# A minibinder against an OsmC family peroxiredoxin

A tyrosine on a surface loop marks the site on this target, an OsmC family peroxiredoxin from the Bacteroidota/Chlorobiota group. Its ring offers both a flat surface for packing and a hydroxyl for hydrogen bonding. The binder is a helical protein of 67 residues. All complex structures here are predictions, and every effect on binding is computed from them rather than measured.

Target sequence: MGRVAVTLKKQEADFHFRAFNKDGLFIDIDDATAYDDGKGNGVGPMQLLVMAIGGCSGVDVVSILKKGRQNIDEFNIEVSGWKPDGVSPSIFNQIDVTFHFKGDLEEARVRRAIDLSIGKYCSVARTLEKSAQIAYSFTINGDAFEGTELAAQ

Starting binder sequence: DPAVDAAVARFRREAPGRPGSSPAVIERIAEALRDGSFDEQRAMIMRMDSDQLDVFLAVLERVEALR

Backbone model:
Amino acid sequence: MGRVAVTLKKQEADFHFRAFNKDGLFIDIDDATAYDDGKGNGVGPMQLLVMAIGGCSGVDVVSILKKGRQNIDEFNIEVSGWKPDGVSPSIFNQIDVTFHFKGDLEEARVRRAIDLSIGKYCSVARTLEKSAQIAYSFTINGDAFEGTELAAQ
Amino acid sequence: DPAVDAAVARFRREAPGRPGSSPAVIERIAEALRDGSFDEQRAMIMRMDSDQLDVFLAVLERVEALR
Repeated sequence: MGRVAVTLKKQEADFHFRAFNKDGLFIDIDDATAYDDGKGNGVGPMQLLVMAIGGCSGVDVVSILKKGRQNIDEFNIEVSGWKPDGVSPSIFNQIDVTFHFKGDLEEARVRRAIDLSIGKYCSVARTLEKSAQIAYSFTINGDAFEGTELAAQ
Repeated sequence: DPAVDAAVARFRREAPGRPGSSPAVIERIAEALRDGSFDEQRAMIMRMDSDQLDVFLAVLERVEALR
């Protein structure tokens, strides 16, 4: 049975936490709504969920494409989570992941890599899909492609 | 598990001598697809070289065709 554990340490600012993994790497978490300028000292908790799926799937996709001999010159991921009006507590019911590539890449290879991650091996996607529909799309050198329709797992 | 065994048999018939397709690699792939969790399959993928991953994907494609 695998365990993932983190430690959060409250900092001096009222809602500022620093969260550490077992190796001492960290991210700052805060509540931007508590600050007059709306910024705070860290990312918001709900932003961490969308960061997590972007990071988890991004690692899978890079690894598969590199081993598939695709040439990636640039790679960026945009993730949006949507919360419906009139639901409390407000949770994501839709998450959209957009993968942006520049390089010498084949659409079929990119699509396969994302399908294998978002649709199967990305444990963050498997966790979040219990509460939200996850969809993806991608671009290659500015050309846009819709994602494959993914069955719930 | 029947789909994995059938997919391996089909792969061996259709792609003899494929780079990365040693008997040991094919057995590791088959075991992971039959008995491995998705986490274990992912860990294996992350350790594979390009030829081995090509074999993994070719076998997996055949499994998917049978399920």

The tyrosine is target Tyr121, and its neighbor in the loop is Lys120. Nearby, one target helix presents Asp60, Ser63, Ile64 and Lys67, with Arg69 just past its end, and another presents Arg112 and Leu116. The binder meets this surface with helices 3 and 4 and the short loop between them. Each design introduces mutations into the template, the best binder so far, and is compared with it.

## The binder face along helices 3 and 4

The first design has tryptophan in place of Ile45, and the modelled interaction gets stronger. In helix 3, the isoleucine packs against target Tyr121 while its backbone hydrogen bonds to target Lys67. Tryptophan keeps these contacts and also reaches target Asp60 and Ile64. The broad indole ring probably covers surface between the target's loop and helix that the shorter side chain leaves open. This design becomes the template.

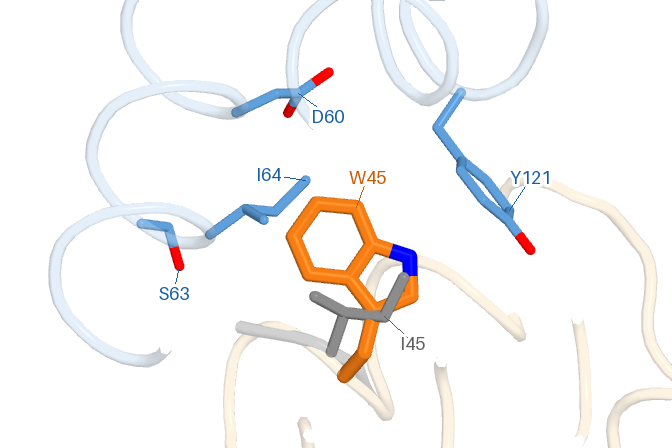
Tryptophan in place of Ile45 beside target Asp60, Ser63, Ile64 and Tyr121, with the old side chain in gray, the new one in orange and target residues in blue. Throughout, dashed lines are the polar contacts of just the one model drawn; the discussion ignores those that don't recur across predictions.

Alanine in place of Leu57 is predicted to be very harmful. The leucine, in helix 4, only grazes target Arg112 and Leu116, and alanine keeps just the touch on Arg112. Other contacts shift as well. Binder Leu53 reaches target Ile64, and binder Asp54 pairs with target Arg109 and Arg112. However, the hydrogen bond from the Trp45 backbone to target Lys67 disappears, as do the salt bridges from binder Asp51 to target Arg69 and from binder Glu64 to target Arg112. Leu57 may help seat the helix more than its light contacts suggest, and it is retained.

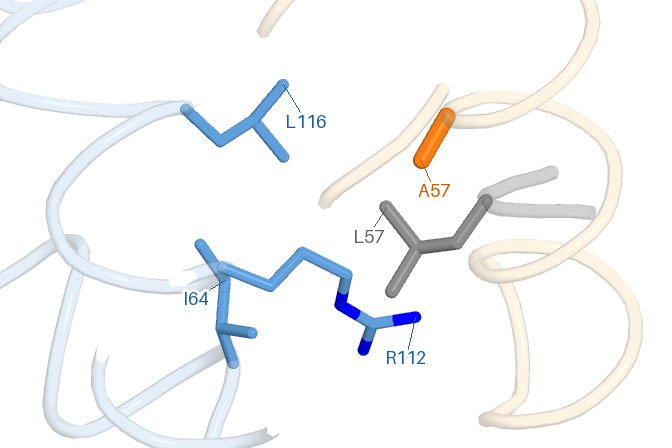
Alanine in place of Leu57, with target Ile64, Arg112 and Leu116.

With aspartate in place of Gln41, the modelled interface deteriorates sharply. The glutamine, in helix 3, both packs against target Tyr121 and hydrogen bonds to it, whereas the variant yields no reliable placement on the target. Aspartate is shorter, charged and unable to donate a side-chain hydrogen bond, so it plausibly cannot reproduce that fit. Gln41 stays.

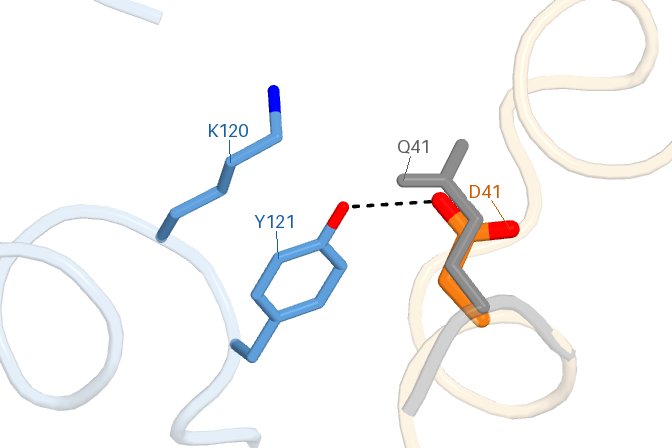
Aspartate in place of Gln41, near target Lys120 and Tyr121.

Tryptophan in place of both Arg42 and Ser50 is computed to be highly unfavorable. In the template, Arg42 forms a salt bridge with target Asp60 and lies against Tyr121. Ser50, at the start of helix 4, packs on target Lys67 and hydrogen bonds to its backbone. The variant's position on the target is too uncertain for its contacts to be read. Losing the charge pair or crowding the serine's space could each be responsible, and neither mutation is kept.

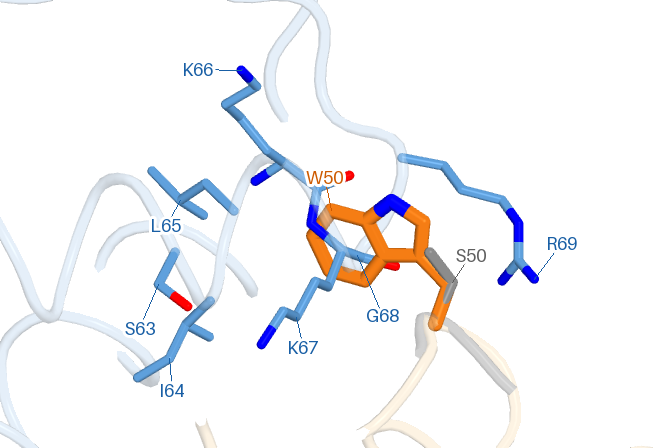
Tryptophan in place of Ser50, with the variant laid onto the template's pose beside target residues Ser63 through Arg69.

The next design carries alanine in place of Met48 and tyrosine in place of Glu61, and the modelled interaction gets much weaker. Met48, in the connecting loop, hydrogen bonds to target Lys67 through its backbone, and Glu61 only brushes target Arg112. No dependable complex is predicted for the variant. Alanine has the same backbone groups as methionine, so the template's contacts do not readily explain the loss, although the methionine might support the loop's shape. Both mutations are dropped.

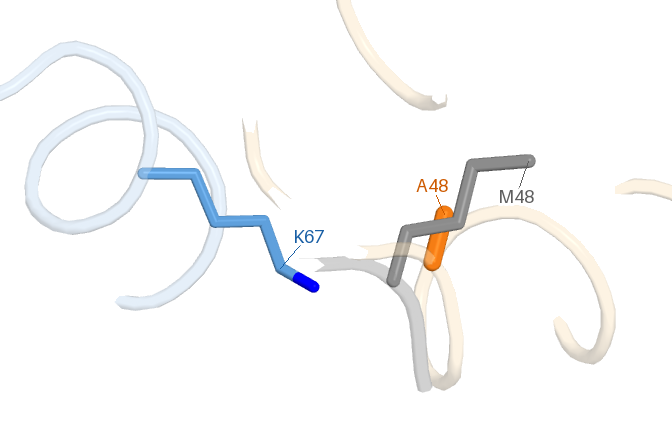
Alanine in place of Met48, next to target Lys67.

## The basic edge at target Arg112 and Lys120

Aspartate in place of Leu60 is predicted to be harmful. This helix 4 leucine lightly touches target Arg112, Leu116, Lys120 and Tyr121. The new aspartate forms salt bridges with Arg112 and Lys120, while binder Phe56 gains packing on Tyr121 and binder Leu57 packs on Arg112 and hydrogen bonds to it through the backbone. Binder Glu64, though, loses its own bridge to Arg112. Added contacts need not give a better design: the carboxylate may compete with Glu64, or pay for shedding water in a partly sheltered spot. The leucine remains.

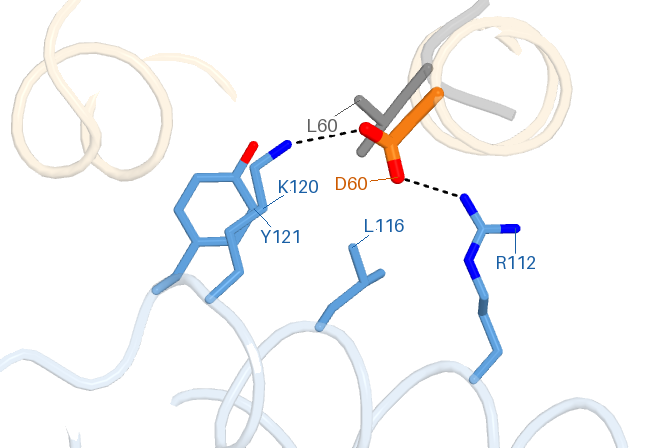
Aspartate in place of binder Leu60, among target Arg112, Leu116, Lys120 and Tyr121.

When aspartate stands in place of Phe38, the modelled interface improves. The phenylalanine, in helix 3, packs against target Lys120 and Tyr121. Aspartate still touches both and adds a salt bridge to the lysine. The large ring thus appears dispensable, and a charge complementary to Lys120 is the likely gain. Unlike the acid at binder position 60, this one displaces no existing salt bridge. The template now carries Asp38 and Trp45.

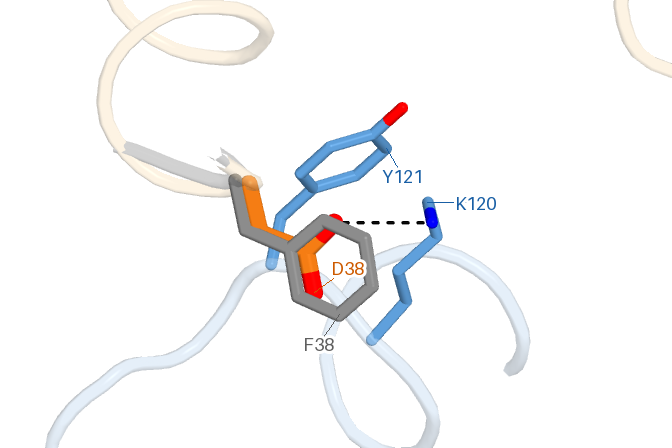
Aspartate in place of Phe38, facing target Lys120 and Tyr121.

## Helix 3 opposite target Asp60 and Ile64

Leucine in place of Trp45, together with phenylalanine in place of Met46, is computed to be strongly unfavorable. Leucine keeps the packing on target Tyr121 but no longer reaches target Asp60 or Ile64. Phenylalanine retains the methionine's contact with target Ser63 and spreads onto Val59 and Asp60. Both positions still hydrogen bond to target Lys67 through the backbone. The new ring apparently does not make up for the missing indole, though this design alone cannot apportion the loss. The template is unchanged.

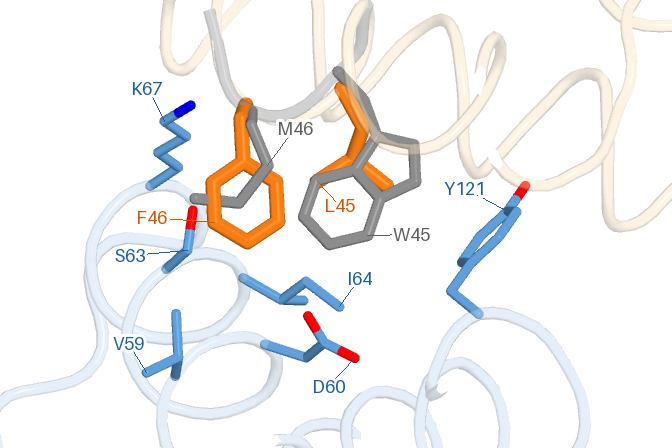
Leucine in place of Trp45 and phenylalanine in place of Met46, with target Val59, Asp60, Ser63, Ile64, Lys67 and Tyr121.

With proline in place of Asp38 and isoleucine in place of Trp45, the modelled interaction gets weaker. Proline touches target Tyr121 but loses both the packing and the salt bridge with Lys120. Isoleucine also touches only Tyr121, without the contacts to target Asp60 and Ile64 or the backbone bond to Lys67. Binder Gln41 gains a hydrogen bond to target Lys120, and binder Met46 and Leu53 pick up target Asp60 and Ile64, respectively. These gains seem insufficient to offset the removal of both earlier improvements, and the design is set aside.

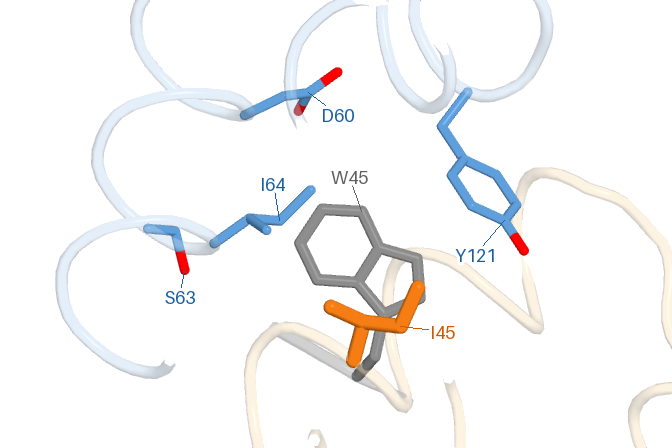
Isoleucine in place of Trp45, beside target Asp60, Ser63, Ile64 and Tyr121.

On its own, phenylalanine in place of Met46 is predicted to be harmless, with no clear benefit. The ring adds packing on target Val59 and preserves the contacts with Ser63 and Lys67, while binder Asp54 loses its salt bridge to target Arg69. The gain and loss may roughly cancel. The position accepts either hydrophobic side chain in this template, and Met46 is left in place.

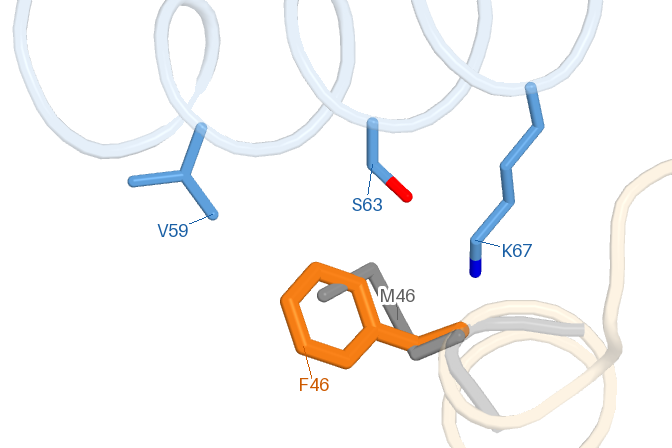
Phenylalanine in place of Met46, near target Val59, Ser63 and Lys67.

Leucine in place of Trp45, now as a single mutation, is computed to be unfavorable. The contacts with target Tyr121 and Lys67 persist, but those with Asp60 and Ile64 are lost, supporting the idea that the indole's reach is what matters. The decline is smaller than when Phe46 accompanies the leucine, so a mutation that is neutral alone may become costly beside another. Trp45 stays.

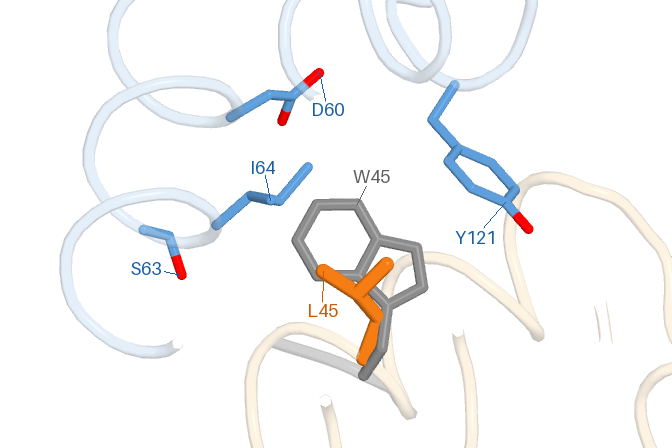
Leucine in place of Trp45, with target Asp60, Ser63, Ile64 and Tyr121.

## Polar positions on both helices

The modelled interface deteriorates greatly with valine in place of Ser50 and aspartate in place of Glu64. Valine packs against target Lys67 and Arg69, but it has no hydroxyl to bond to the Lys67 backbone. Aspartate, a methylene shorter than glutamate, loses the salt bridge to target Arg112 and makes no lasting contact with the target. Binder Asp51 also parts from target Arg69. Binder Phe56 gains packing on target Tyr121, and binder Leu57 gains packing on target Leu116 and a backbone bond to Arg112. The loss of polar anchors at both ends of helix 4 probably outweighs this, but the mutations cannot be judged separately, and neither is adopted.

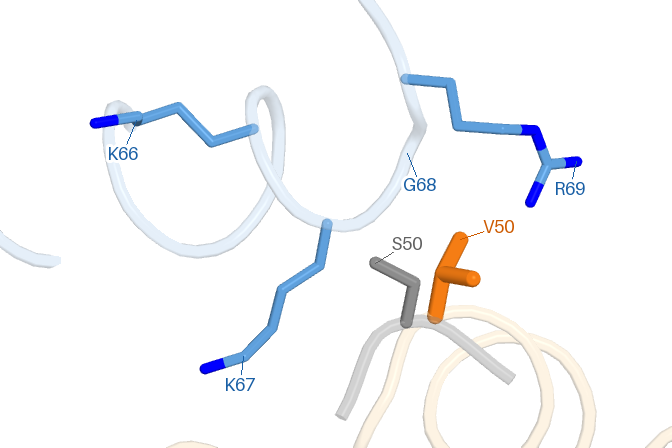
Valine in place of Ser50, alongside target Lys66, Lys67, Gly68 and Arg69.

Glutamate in place of Asp38, combined with glutamine in place of Arg47, leaves the modelled interaction about as strong as before. Glutamate reproduces the packing on target Lys120 and Tyr121 and the salt bridge to Lys120, perhaps because the flexible lysine can meet an acid of either length. At position 47, glutamine only skims target Lys67, as arginine does. The template keeps Asp38 and Arg47.

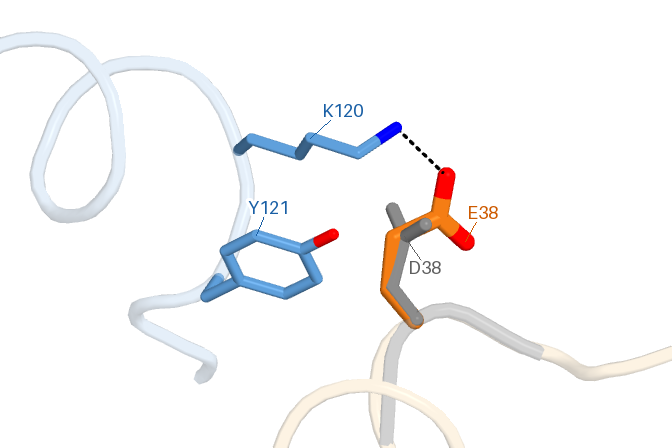
Glutamate in place of Asp38, facing target Lys120 and Tyr121.

Tryptophan in place of Gln41 with arginine in place of Glu61 is predicted to be severely harmful. The variant cannot be placed on the target with confidence, so any explanation rests on the template. There, a bulky indole could disturb the glutamine's fit against target Tyr121, and a positive charge at position 61 could repel target Arg112. Either or both may contribute, and neither mutation is carried forward.

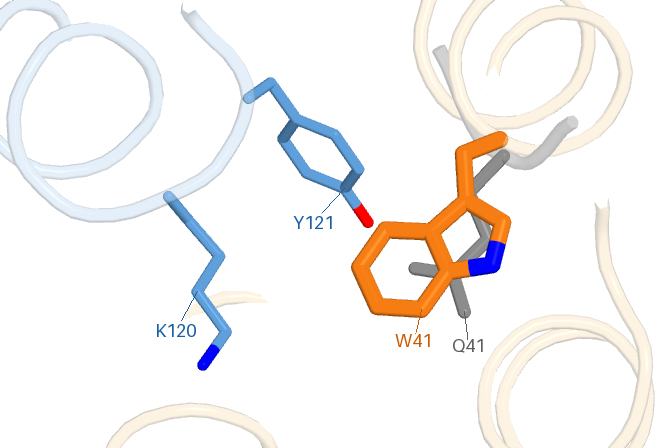
Tryptophan in place of Gln41, near target Lys120 and Tyr121.

A design with phenylalanine in place of both Gln41 and Leu57 is computed to be very unfavorable. It too lacks a trustworthy binding pose. Phenylalanine cannot supply the glutamine's hydrogen bond to target Tyr121, and a rigid ring may fit poorly where the leucine lightly meets target Ile64, Arg112 and Leu116. Every design that replaces Gln41 loses its well-defined pose, although only the aspartate is tested alone. The template stands.

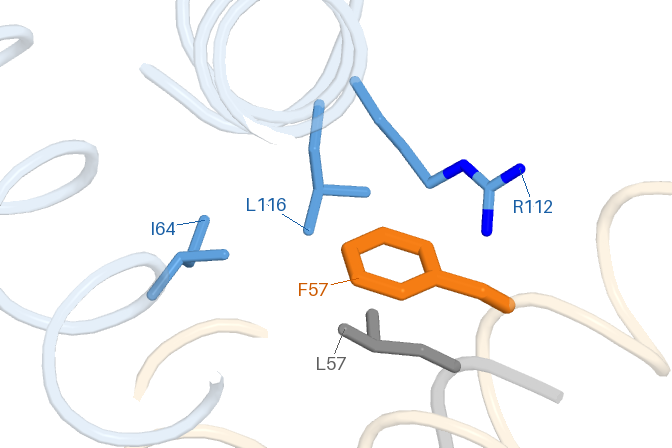
Phenylalanine in place of Leu57, with target Ile64, Arg112 and Leu116.

## Around target Ile64 and Lys67

With glutamine in place of Arg18 and phenylalanine in place of Leu53, the modelled interaction gets stronger. Position 18 lies in a loop and has no persistent target contact with either side chain. In helix 4, the template's Leu53 packs only on target Lys67, whereas phenylalanine covers Ile64 as well. Binder Phe56 also settles against target Tyr121. Fuller hydrophobic packing is a plausible source of the gain, but neither mutation is tested alone, so a contribution from Gln18 remains possible. Both enter the template.

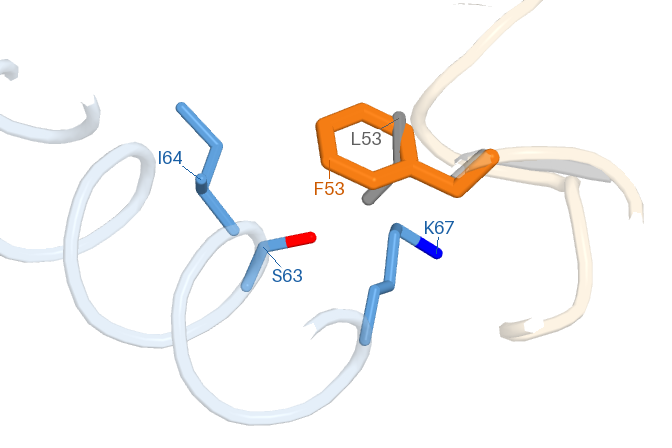
Phenylalanine in place of Leu53, beside target Ser63, Ile64 and Lys67.

In this template, leucine in place of Trp45 is again predicted to be harmful. Position 45 loses target Asp60 and Ile64 while keeping Tyr121 and the backbone bond to Lys67. Binder Met46 picks up Asp60, but packing is lost between binder Ser50 and target Lys67 and between binder Phe56 and target Tyr121. Having Phe53 against target Ile64 evidently does not make the indole redundant, and Trp45 is retained.

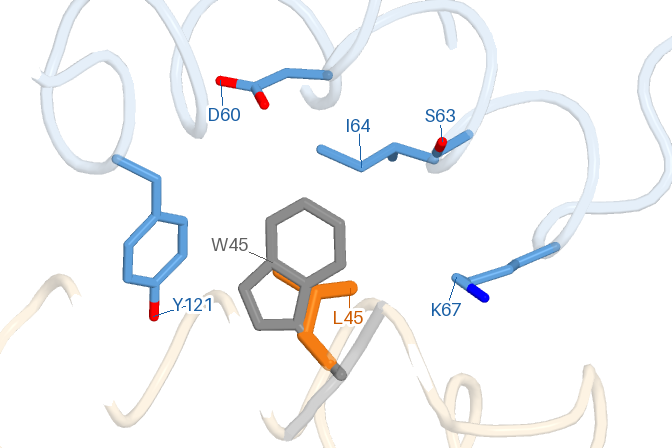
Leucine in place of Trp45, with target Asp60, Ser63, Ile64, Lys67 and Tyr121.

Given tyrosine in place of Phe53, the modelled interface deteriorates. Both rings pack on target Ile64 and Lys67, so the contacts do not account for the difference. One possibility is that the added hydroxyl sits in nonpolar surroundings without a hydrogen-bonding partner. The template keeps phenylalanine.

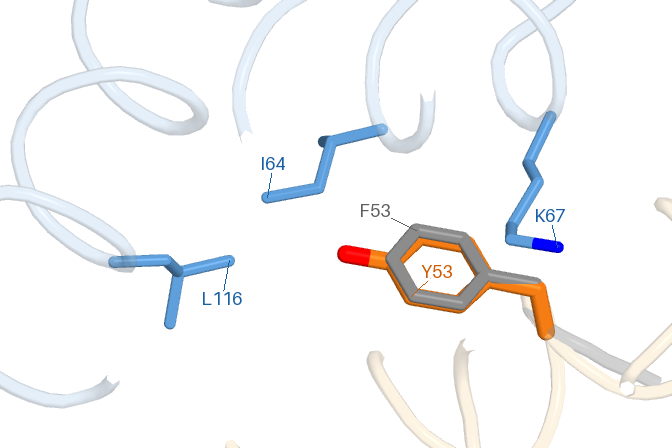
Tyrosine in place of Phe53, among target Ile64, Lys67 and Leu116.

Phenylalanine in place of Arg47 is computed to be neutral. Old and new side chains alike make only glancing contact with target Lys67. Together with the earlier glutamine variant, this suggests that position 47 is peripheral and tolerates quite different chemistry. Arg47 stays.

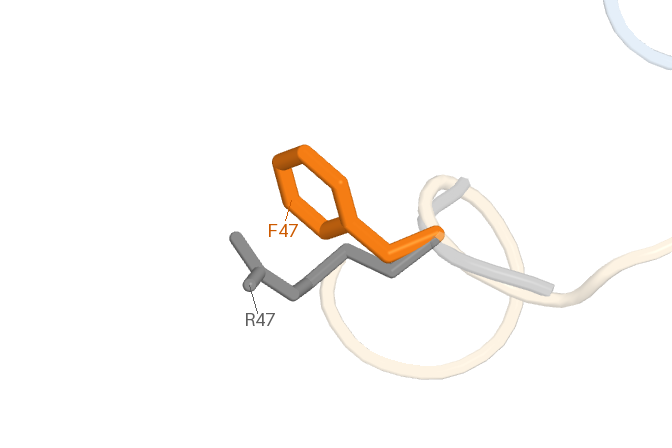
Phenylalanine in place of Arg47, with no target residue close enough to be drawn.

## The interface as a whole

The best design has glutamine in place of Arg18, aspartate in place of Phe38, tryptophan in place of Ile45 and phenylalanine in place of Leu53. Its modelled interaction is far stronger than that of the starting binder, and its interface is predicted with confidence.

Final binder sequence: DPAVDAAVARFRREAPGQPGSSPAVIERIAEALRDGSDDEQRAMWMRMDSDQFDVFLAVLERVEALR

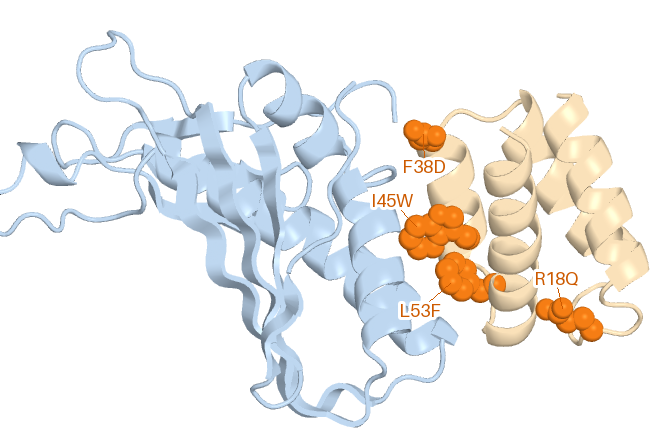
The whole final complex, with the target in pale blue, the binder in pale orange and side chains that differ from the start as orange spheres.

The predictions favor a binder that surrounds target Tyr121 and extends its packing to target Ile64. Tryptophan at position 45 spans both and is preferred to leucine or isoleucine. Gln41 packs and hydrogen bonds against the tyrosine, with Phe56 also resting on it. Phenylalanine at position 53 covers target Ile64 and Lys67 and is preferred to tyrosine. Leucine is best retained at binder positions 57 and 60, despite their light contacts.

Around this center, the favored design matches the target's charges: an acid at position 38 for Lys120, Arg42 for Asp60, Asp51 and Asp54 for Arg69, and Glu64 for Arg112. Target Lys67 is held by the backbones of binder residues 45, 46 and 48 and by the small, polar Ser50. Position 46 accepts methionine or phenylalanine when Trp45 is present, and position 47 is permissive.

The predictions argue against replacing Gln41, shrinking Trp45 or Leu57, adding a hydroxyl to Phe53, or putting an acid at binder position 60. They also suggest caution at Arg42, Met48, Ser50, Glu61 and Glu64, although the evidence there comes only from paired mutations.